Client: The target is a thioredoxin-like fold domain-containing protein from Gammaproteobacteria.

Target sequence: MAFITMVKKLGRDGQPCAKCRDVEARMRREGLFEQIDRVVVAQEGDLDSEGMRLAQIYQVERAPFFLVADSNGDVQIYTVYFKLLREVLRPAETKRSIPPGPLFNPSLVN

Starting antibody Fv, numbered sequentially along each chain: VH: EVQLVESGAEVKKPGSSVKVSCMASGGTFSNSAFSWVRQAPGQGLEWMGGIDLLYGRKNYAQKFQGRVTITADASTSTVYMELSSLRSEDTAVYYCARGRSDTQFVNGSNEMDVWGQGTTVTVSS VL: QSALTQPASLSGSPGQSITISCSGSSSNIGAYPFVSWYQQHPGKAPKLIIYDVSKRPSGVSDRLSGSKSGTTASLTISGLQAEDEADYYCSSYALKEGRVFGGGTKLTVL

This is the structural model for those sequences.
Amino acid sequence: MAFITMVKKLGRDGQPCAKCRDVEARMRREGLFEQIDRVVVAQEGDLDSEGMRLAQIYQVERAPFFLVADSNGDVQIYTVYFKLLREVLRPAETKRSIPPGPLFNPSLVN
Amino acid sequence: EVQLVESGAEVKKPGSSVKVSCMASGGTFSNSAFSWVRQAPGQGLEWMGGIDLLYGRKNYAQKFQGRVTITADASTSTVYMELSSLRSEDTAVYYCARGRSDTQFVNGSNEMDVWGQGTTVTVSS
Amino acid sequence: QSALTQPASLSGSPGQSITISCSGSSSNIGAYPFVSWYQQHPGKAPKLIIYDVSKRPSGVSDRLSGSKSGTTASLTISGLQAEDEADYYCSSYALKEGRVFGGGTKLTVL
Repeated sequence: MAFITMVKKLGRDGQPCAKCRDVEARMRREGLFEQIDRVVVAQEGDLDSEGMRLAQIYQVERAPFFLVADSNGDVQIYTVYFKLLREVLRPAETKRSIPPGPLFNPSLVN
Repeated sequence: EVQLVESGAEVKKPGSSVKVSCMASGGTFSNSAFSWVRQAPGQGLEWMGGIDLLYGRKNYAQKFQGRVTITADASTSTVYMELSSLRSEDTAVYYCARGRSDTQFVNGSNEMDVWGQGTTVTVSS
Repeated sequence: QSALTQPASLSGSPGQSITISCSGSSSNIGAYPFVSWYQQHPGKAPKLIIYDVSKRPSGVSDRLSGSKSGTTASLTISGLQAEDEADYYCSSYALKEGRVFGGGTKLTVL
């Protein structure tokens, strides 16, 4: 089972970048955001934010990007959403819906 | 600077419920994750559950599933933990904690960066 | 029963180094690089001192370092000082279980 981290960029105004918003909205409409385990912020103006540190380590210039860890701990970087979709989110075929997860997927927050 | 202030000590009878509040000040409430951790007298820390306010997810430790409810009220910047069917072994200090702002686990299971002062709940007849 | 195993107590002299072990399993420490350590002085709330295995929050001394190997995480405190006398708890992400804690280690500085 892969562990998927999405890194998104926030501008100085606290808003996600346009591409980050578009990709997240697309994942939500297609029922795929449930496969994301962790979201990390690259804060513009804060090189110590976790997303900025990850971008430096992996030499990534664009957001959003994804770190996909396999069971061996090997990390594959995805900077193109379509490639993530084909190789990780829908590797066999396109699904219209995914059944709800186990009990660890609880109610909405107010 | 983020601060978490919990409600006052409670003395409860077995079989009743308790609801502890945790008011956050400083930082952005709606982009945060909160956890509840308890510590019985002389014992270690025990994770009860968490809530991620950005993505709307909750997660409860299996031991407490069915007895614990974690909720939030953005208008008052307050997170709540309610534990029902209390027993004497539920006597503990109950801490709320907030995760780091630059990392969110979508299931609400963040590390615990900022901690409240703790709320003592005593269950006795 | 704690999901992670720590020694119940350890002691060291001022100026020495000490290492606190935290043994987990393939479903927590072995699967995820999300180990955190907490320091708790008597009567106080816990304080986060290490996250993501080896990272220090702002304001935490570089005398404290963390690592992991396989299913075991370690906290090392070098140059022991009196204020290091406290209880120390490890914690790990564990997906379905959420977060799990070790039983705690009482560190005495002689």

Consultant: Every structure and outcome here comes from computational prediction, not from measurement.

Client: VL L95, in CDR-L3, has no steady contact with the target. If we make L95S, do we lose affinity?

Consultant: No, we are predicted to gain it. The serine makes no steady contact either, so contacts don't explain the gain. This becomes the best design so far.

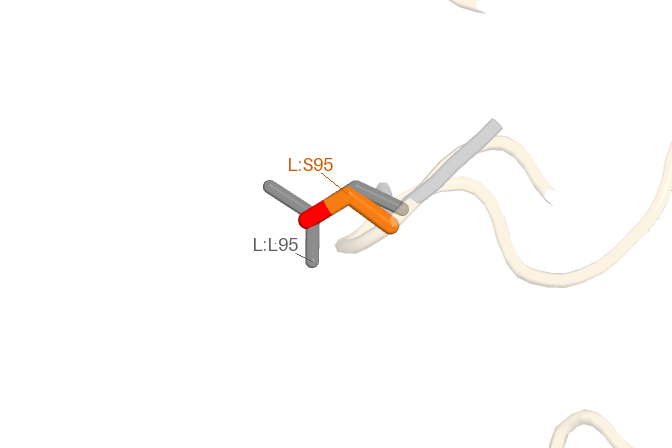
VL L95S, with the old side chain gray and the new one orange; target residues, blue in close-ups, are too distant to appear here. Here and below, any dashes link polar atoms that lie close in one sampled model; the text follows the consensus of the predictions, so the two can differ.

Client: VH V106, in CDR-H3, packs against target F33, I36 and D37 and forms a backbone hydrogen bond with D37. VL F34, in CDR-L1, rests on target F3 and R38. Tell me if VH V106N with VL F34V compromises binding.

Consultant: Yes, predicted binding is severely compromised. The mutant has no reliable docked position. A polar amide probably suits that greasy patch poorly, and valine offers less surface than a ring, but either swap could be responsible.

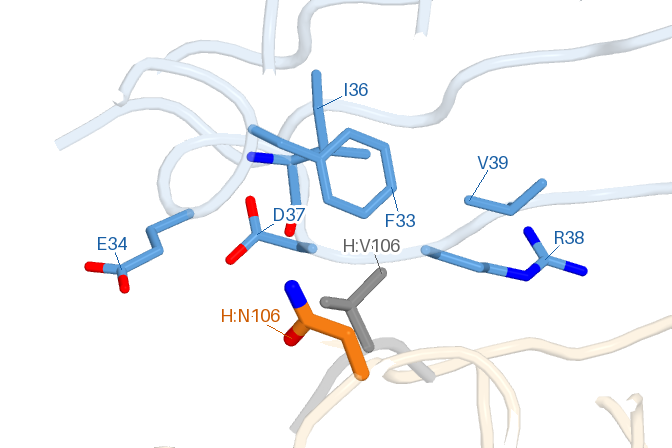
VH V106N, overlaid on the earlier design's pose, with target F33, E34 and I36 through V39.

Client: VH S101, in CDR-H3, grazes target V41, while VL Y32, in CDR-L1, lies against target F3. Relative to the best design so far, is VH S101K with VL Y32V a tighter or a looser binder?

Consultant: Much looser, by prediction. The lysine only brushes target D46, and the valine still meets F3. Losing ring-to-ring packing may be costly, though the long, charged lysine could also be at fault.

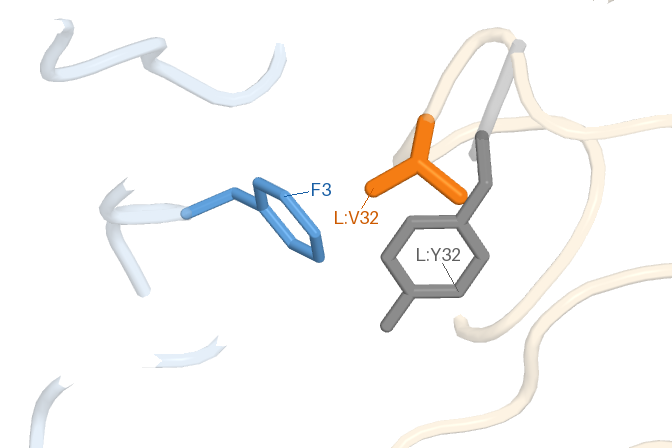
VL Y32V with target F3.

Client: VL I29, also in CDR-L1, has no steady target contact, and VL Y32 sits on target F3. Which direction does binding move with VL I29V/Y32L?

Consultant: Sharply downward in the prediction. V29 stays clear of the target and L32 reaches F3, but the binder shifts position. Both mutants lacking the tyrosine fare badly, suggesting a need for its ring, although neither tests that swap alone.

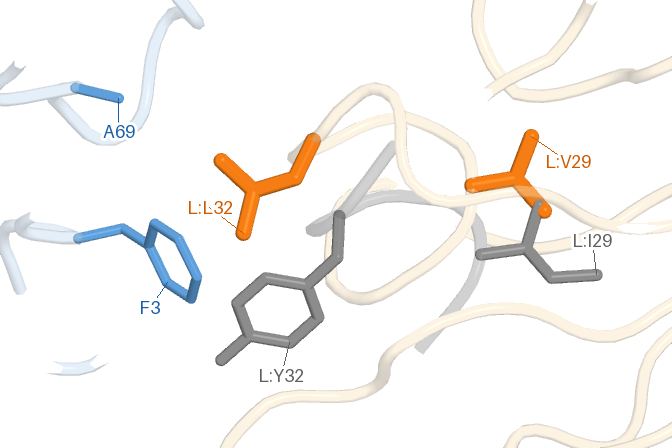
VL I29V/Y32L with target F3 and A69.

Client: In CDR-H3, VH D102 and Q104 form backbone-to-backbone hydrogen bonds with target V41 and V39, respectively. D102 also bonds to the backbone of target E50. Is VH D102S/Q104E an improvement over the best design so far?

Consultant: No, it's a large predicted step backward, with no dependable binding geometry. Serine may be unable to replace aspartate's bond to E50, and glutamate adds charge where the loop pairs with a target strand. Their effects can't be separated.

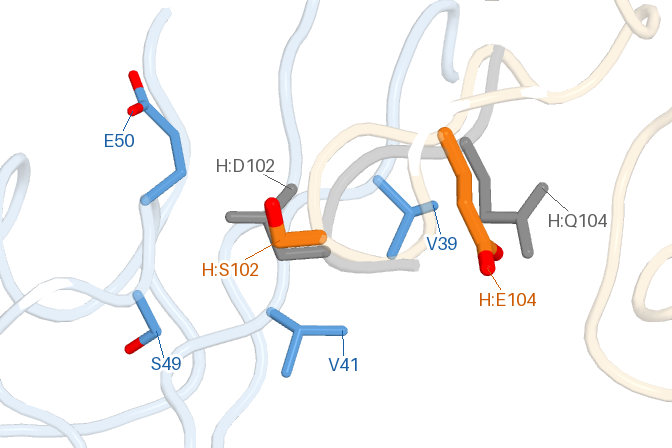
VH D102S/Q104E with target V39, V41, S49 and E50.

Client: VH T103 lightly touches target R38, V39 and V40, and VH F105 packs against target F3 and R38. If we make T103V/F105N, do we lose affinity?

Consultant: Yes, predicted affinity falls steeply. V103 settles against target R38, V40 and E50, but N105 leaves F3 and merely skims D37 and R38. The missing ring is the likelier cause, though this pair alone can't establish that.

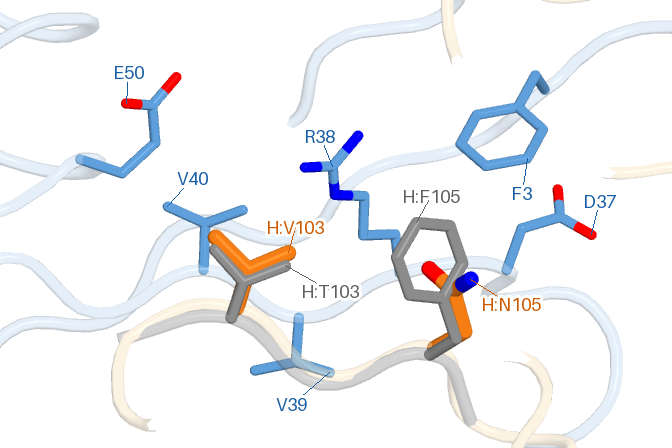
VH T103V/F105N with target F3, D37 through V40, and E50.

Client: VH Y55, in CDR-H2, hydrogen-bonds to target K8 and leans on F33 and V39. Tell me if Y55W compromises binding.

Consultant: Yes, the computed loss is large. Tryptophan keeps the F33 and V39 contacts but drops the K8 bond. The VH L54 backbone gains a hydrogen bond to target R28, and VH R57 packs against target E34, yet these don't compensate. The bigger ring may fit poorly here.

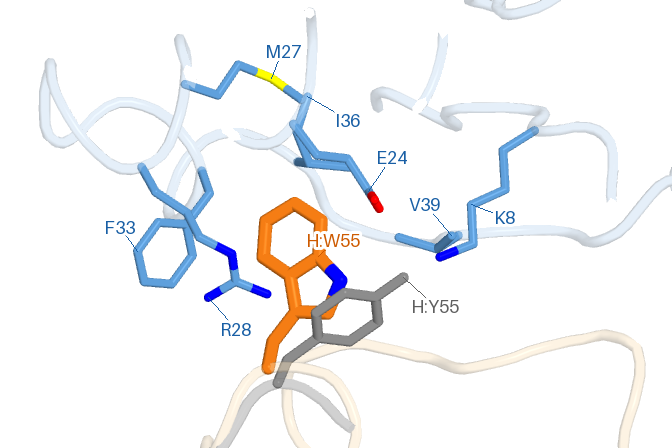
VH Y55W with target K8, E24, M27, R28, F33, I36 and V39.

Client: VL Y93, in CDR-L3, also presses on target F3. Is Y93L tighter or looser than the best design so far?

Consultant: Far looser, as modelled. Leucine still touches F3, but the docking shifts. A flat aromatic face probably holds that phenylalanine in a way a branched side chain cannot.

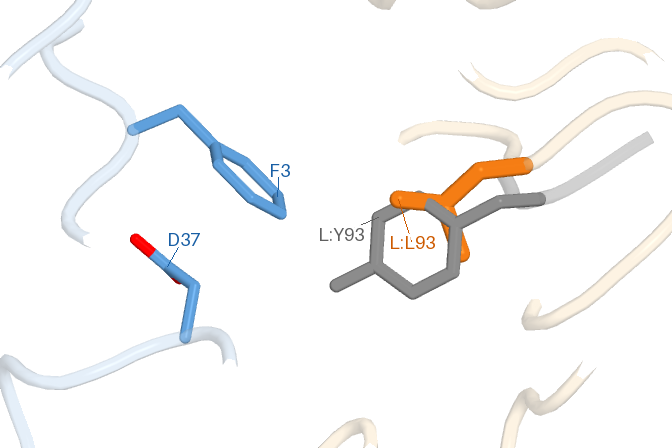
VL Y93L with target F3 and D37.

Client: Back to VH F105, which lies against target F3 and R38. Which direction does binding move with F105N alone?

Consultant: Far downward, according to the prediction, and no convincing bound arrangement emerges. So this swap is damaging without T103V. A small polar amide presumably can't replace a ring covering both F3 and the long arginine side chain.

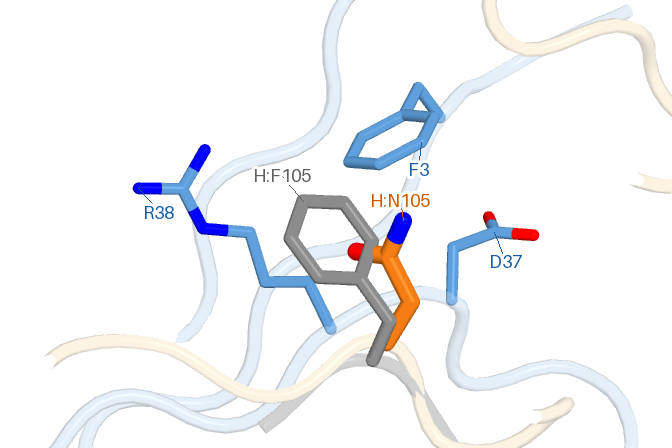
VH F105N with target F3, D37 and R38.

Client: VH V106 contacts target F33, I36 and D37, and the framework residue VL Y51 just brushes target R53. Is VH V106I with VL Y51I an improvement?

Consultant: No, it's predicted to be on par. I106 keeps valine's contacts, including the backbone bond to D37, and adds target V39, while I51 has no steady contact. Both swaps seem tolerated, unless their effects cancel. The best design so far still carries only VL L95S.

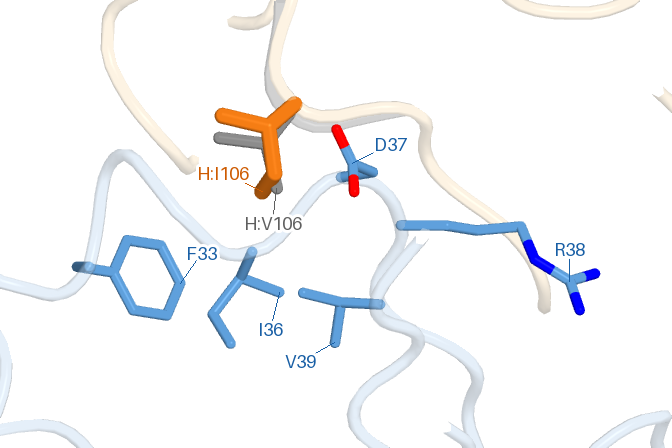
VH V106I with target F33 and I36 through V39.

Client: Take VH Y55 again, with its bond to target K8 and its packing on F33 and V39. If we make Y55H, do we lose affinity?

Consultant: Yes, predicted affinity falls, though less than with tryptophan. Histidine retains F33 and V39, and VH R57 gains packing with target E34, but the K8 bond is gone. Losing that bond with too little in return may explain both results.

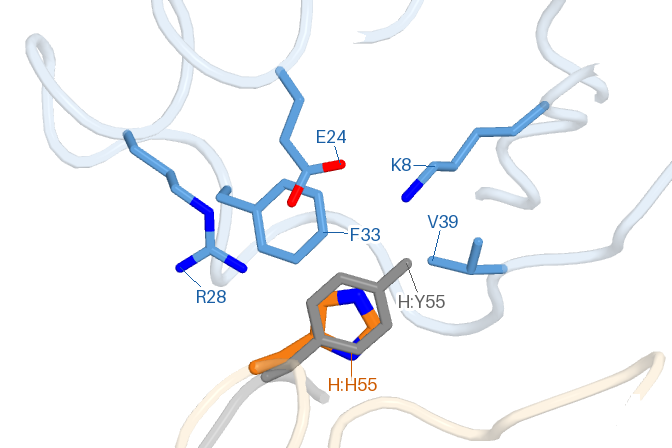
VH Y55H with target K8, E24, R28, F33 and V39.

Client: Next door, VH L54 hardly reaches target K8, while VH Y55 bonds to it and contacts F33 and V39. Tell me if L54F/Y55L compromises binding.

Consultant: It doesn't; it strengthens predicted binding. F54 packs against target L10 and V41. L55 keeps V39, and its backbone hydrogen-bonds to target R28. The K8 bond is thus dispensable here, perhaps because the new ring covers more hydrophobic strand surface. Credit goes to the pair, which joins VL L95S in the best design so far.

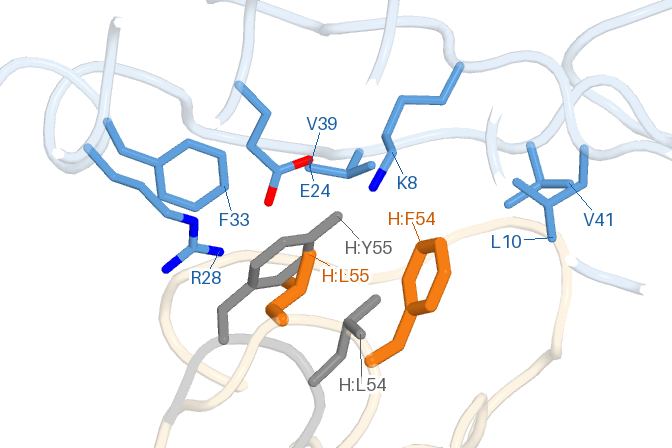
VH L54F/Y55L with target K8, L10, E24, R28, F33, V39 and V41.

Client: VH D52, in CDR-H2, has no steady target contact. VH V106 sits against target F33, I36 and D37, with its backbone bond to D37. Is VH D52S/V106L tighter or looser than the best design so far?

Consultant: Tighter, in the prediction. L106 preserves those interactions and adds target R38. S52 makes no steady contact, but nearby VH F54 now also packs against target K8 and V39. Leucine may fill its site better, or serine may let CDR-H2 settle closer. Both swaps are carried forward.

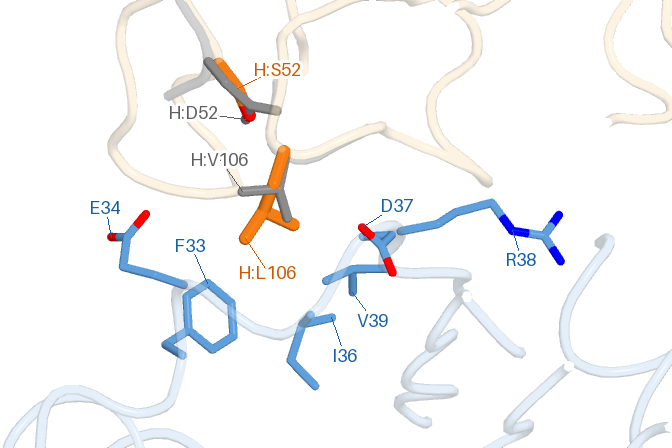
VH D52S/V106L with target F33, E34 and I36 through V39.

Client: VH L55 packs against target V39, and its backbone bonds to target R28. Which direction does binding move with L55R?

Consultant: Steeply downward, as computed. The arginine lies against target R28 and F33, bringing two positive charges together. VH F54 loses target K8, L10 and V39 and meets F33 instead. New contacts from VH R57 to the target's E34 backbone and from VH L106 to target V39 don't make up for it. Repulsion and the lost F54 packing are the likely causes, so leucine stays.

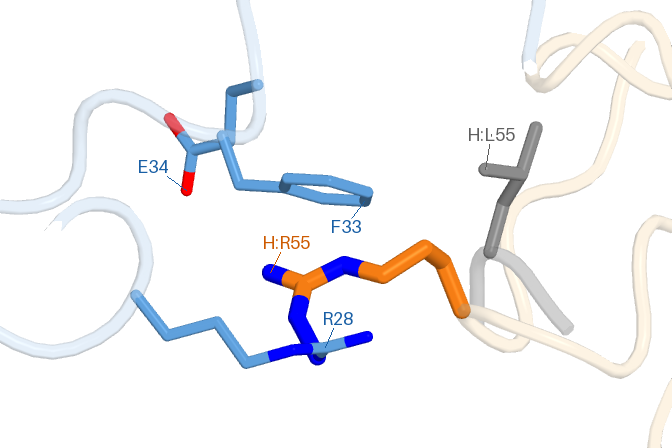
VH L55R, with the earlier binder overlaid on the new pose, beside target R28, F33 and E34.

Client: Which design is best overall?

Consultant: The one with VH D52S/L54F/Y55L/V106L and VL L95S. It is predicted to bind far better than the start, with a confidently modelled interface.

Final sequence: VH: EVQLVESGAEVKKPGSSVKVSCMASGGTFSNSAFSWVRQAPGQGLEWMGGISLFLGRKNYAQKFQGRVTITADASTSTVYMELSSLRSEDTAVYYCARGRSDTQFLNGSNEMDVWGQGTTVTVSS VL: QSALTQPASLSGSPGQSITISCSGSSSNIGAYPFVSWYQQHPGKAPKLIIYDVSKRPSGVSDRLSGSKSGTTASLTISGLQAEDEADYYCSSYASKEGRVFGGGTKLTVL

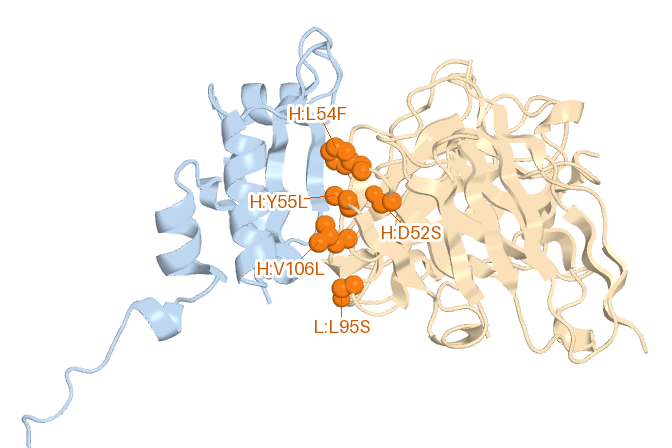
The whole final complex, with the target pale blue, the binder pale orange and side chains that differ from the start as orange spheres.

Client: What does this target want from a binder?

Consultant: The predictions favor a CDR-H3 whose backbone pairs with target V41, V39 and D37 through VH D102, Q104 and L106. They also favor aromatic rings around target F3. The evidence is clearest for VH F105 and VL Y93, while VL Y32 and F34 were only changed alongside other residues.

VH 106 appears to suit an aliphatic side chain against target F33 and I36. In CDR-H2, the favored pair is phenylalanine at VH 54, covering target K8, L10, V39 and V41, and leucine at VH 55. Serines at VH 52 and VL 95 belong to the best design without steadily touching the target. Salt bridges from VH R57 to target E34 and VL K55 to target E50 are present but untested.

The predictions argue against removing the rings around F3, changing VH D102 and Q104 together to serine and glutamate, or putting tryptophan, histidine or arginine at VH 55, where a positive charge faces target R28.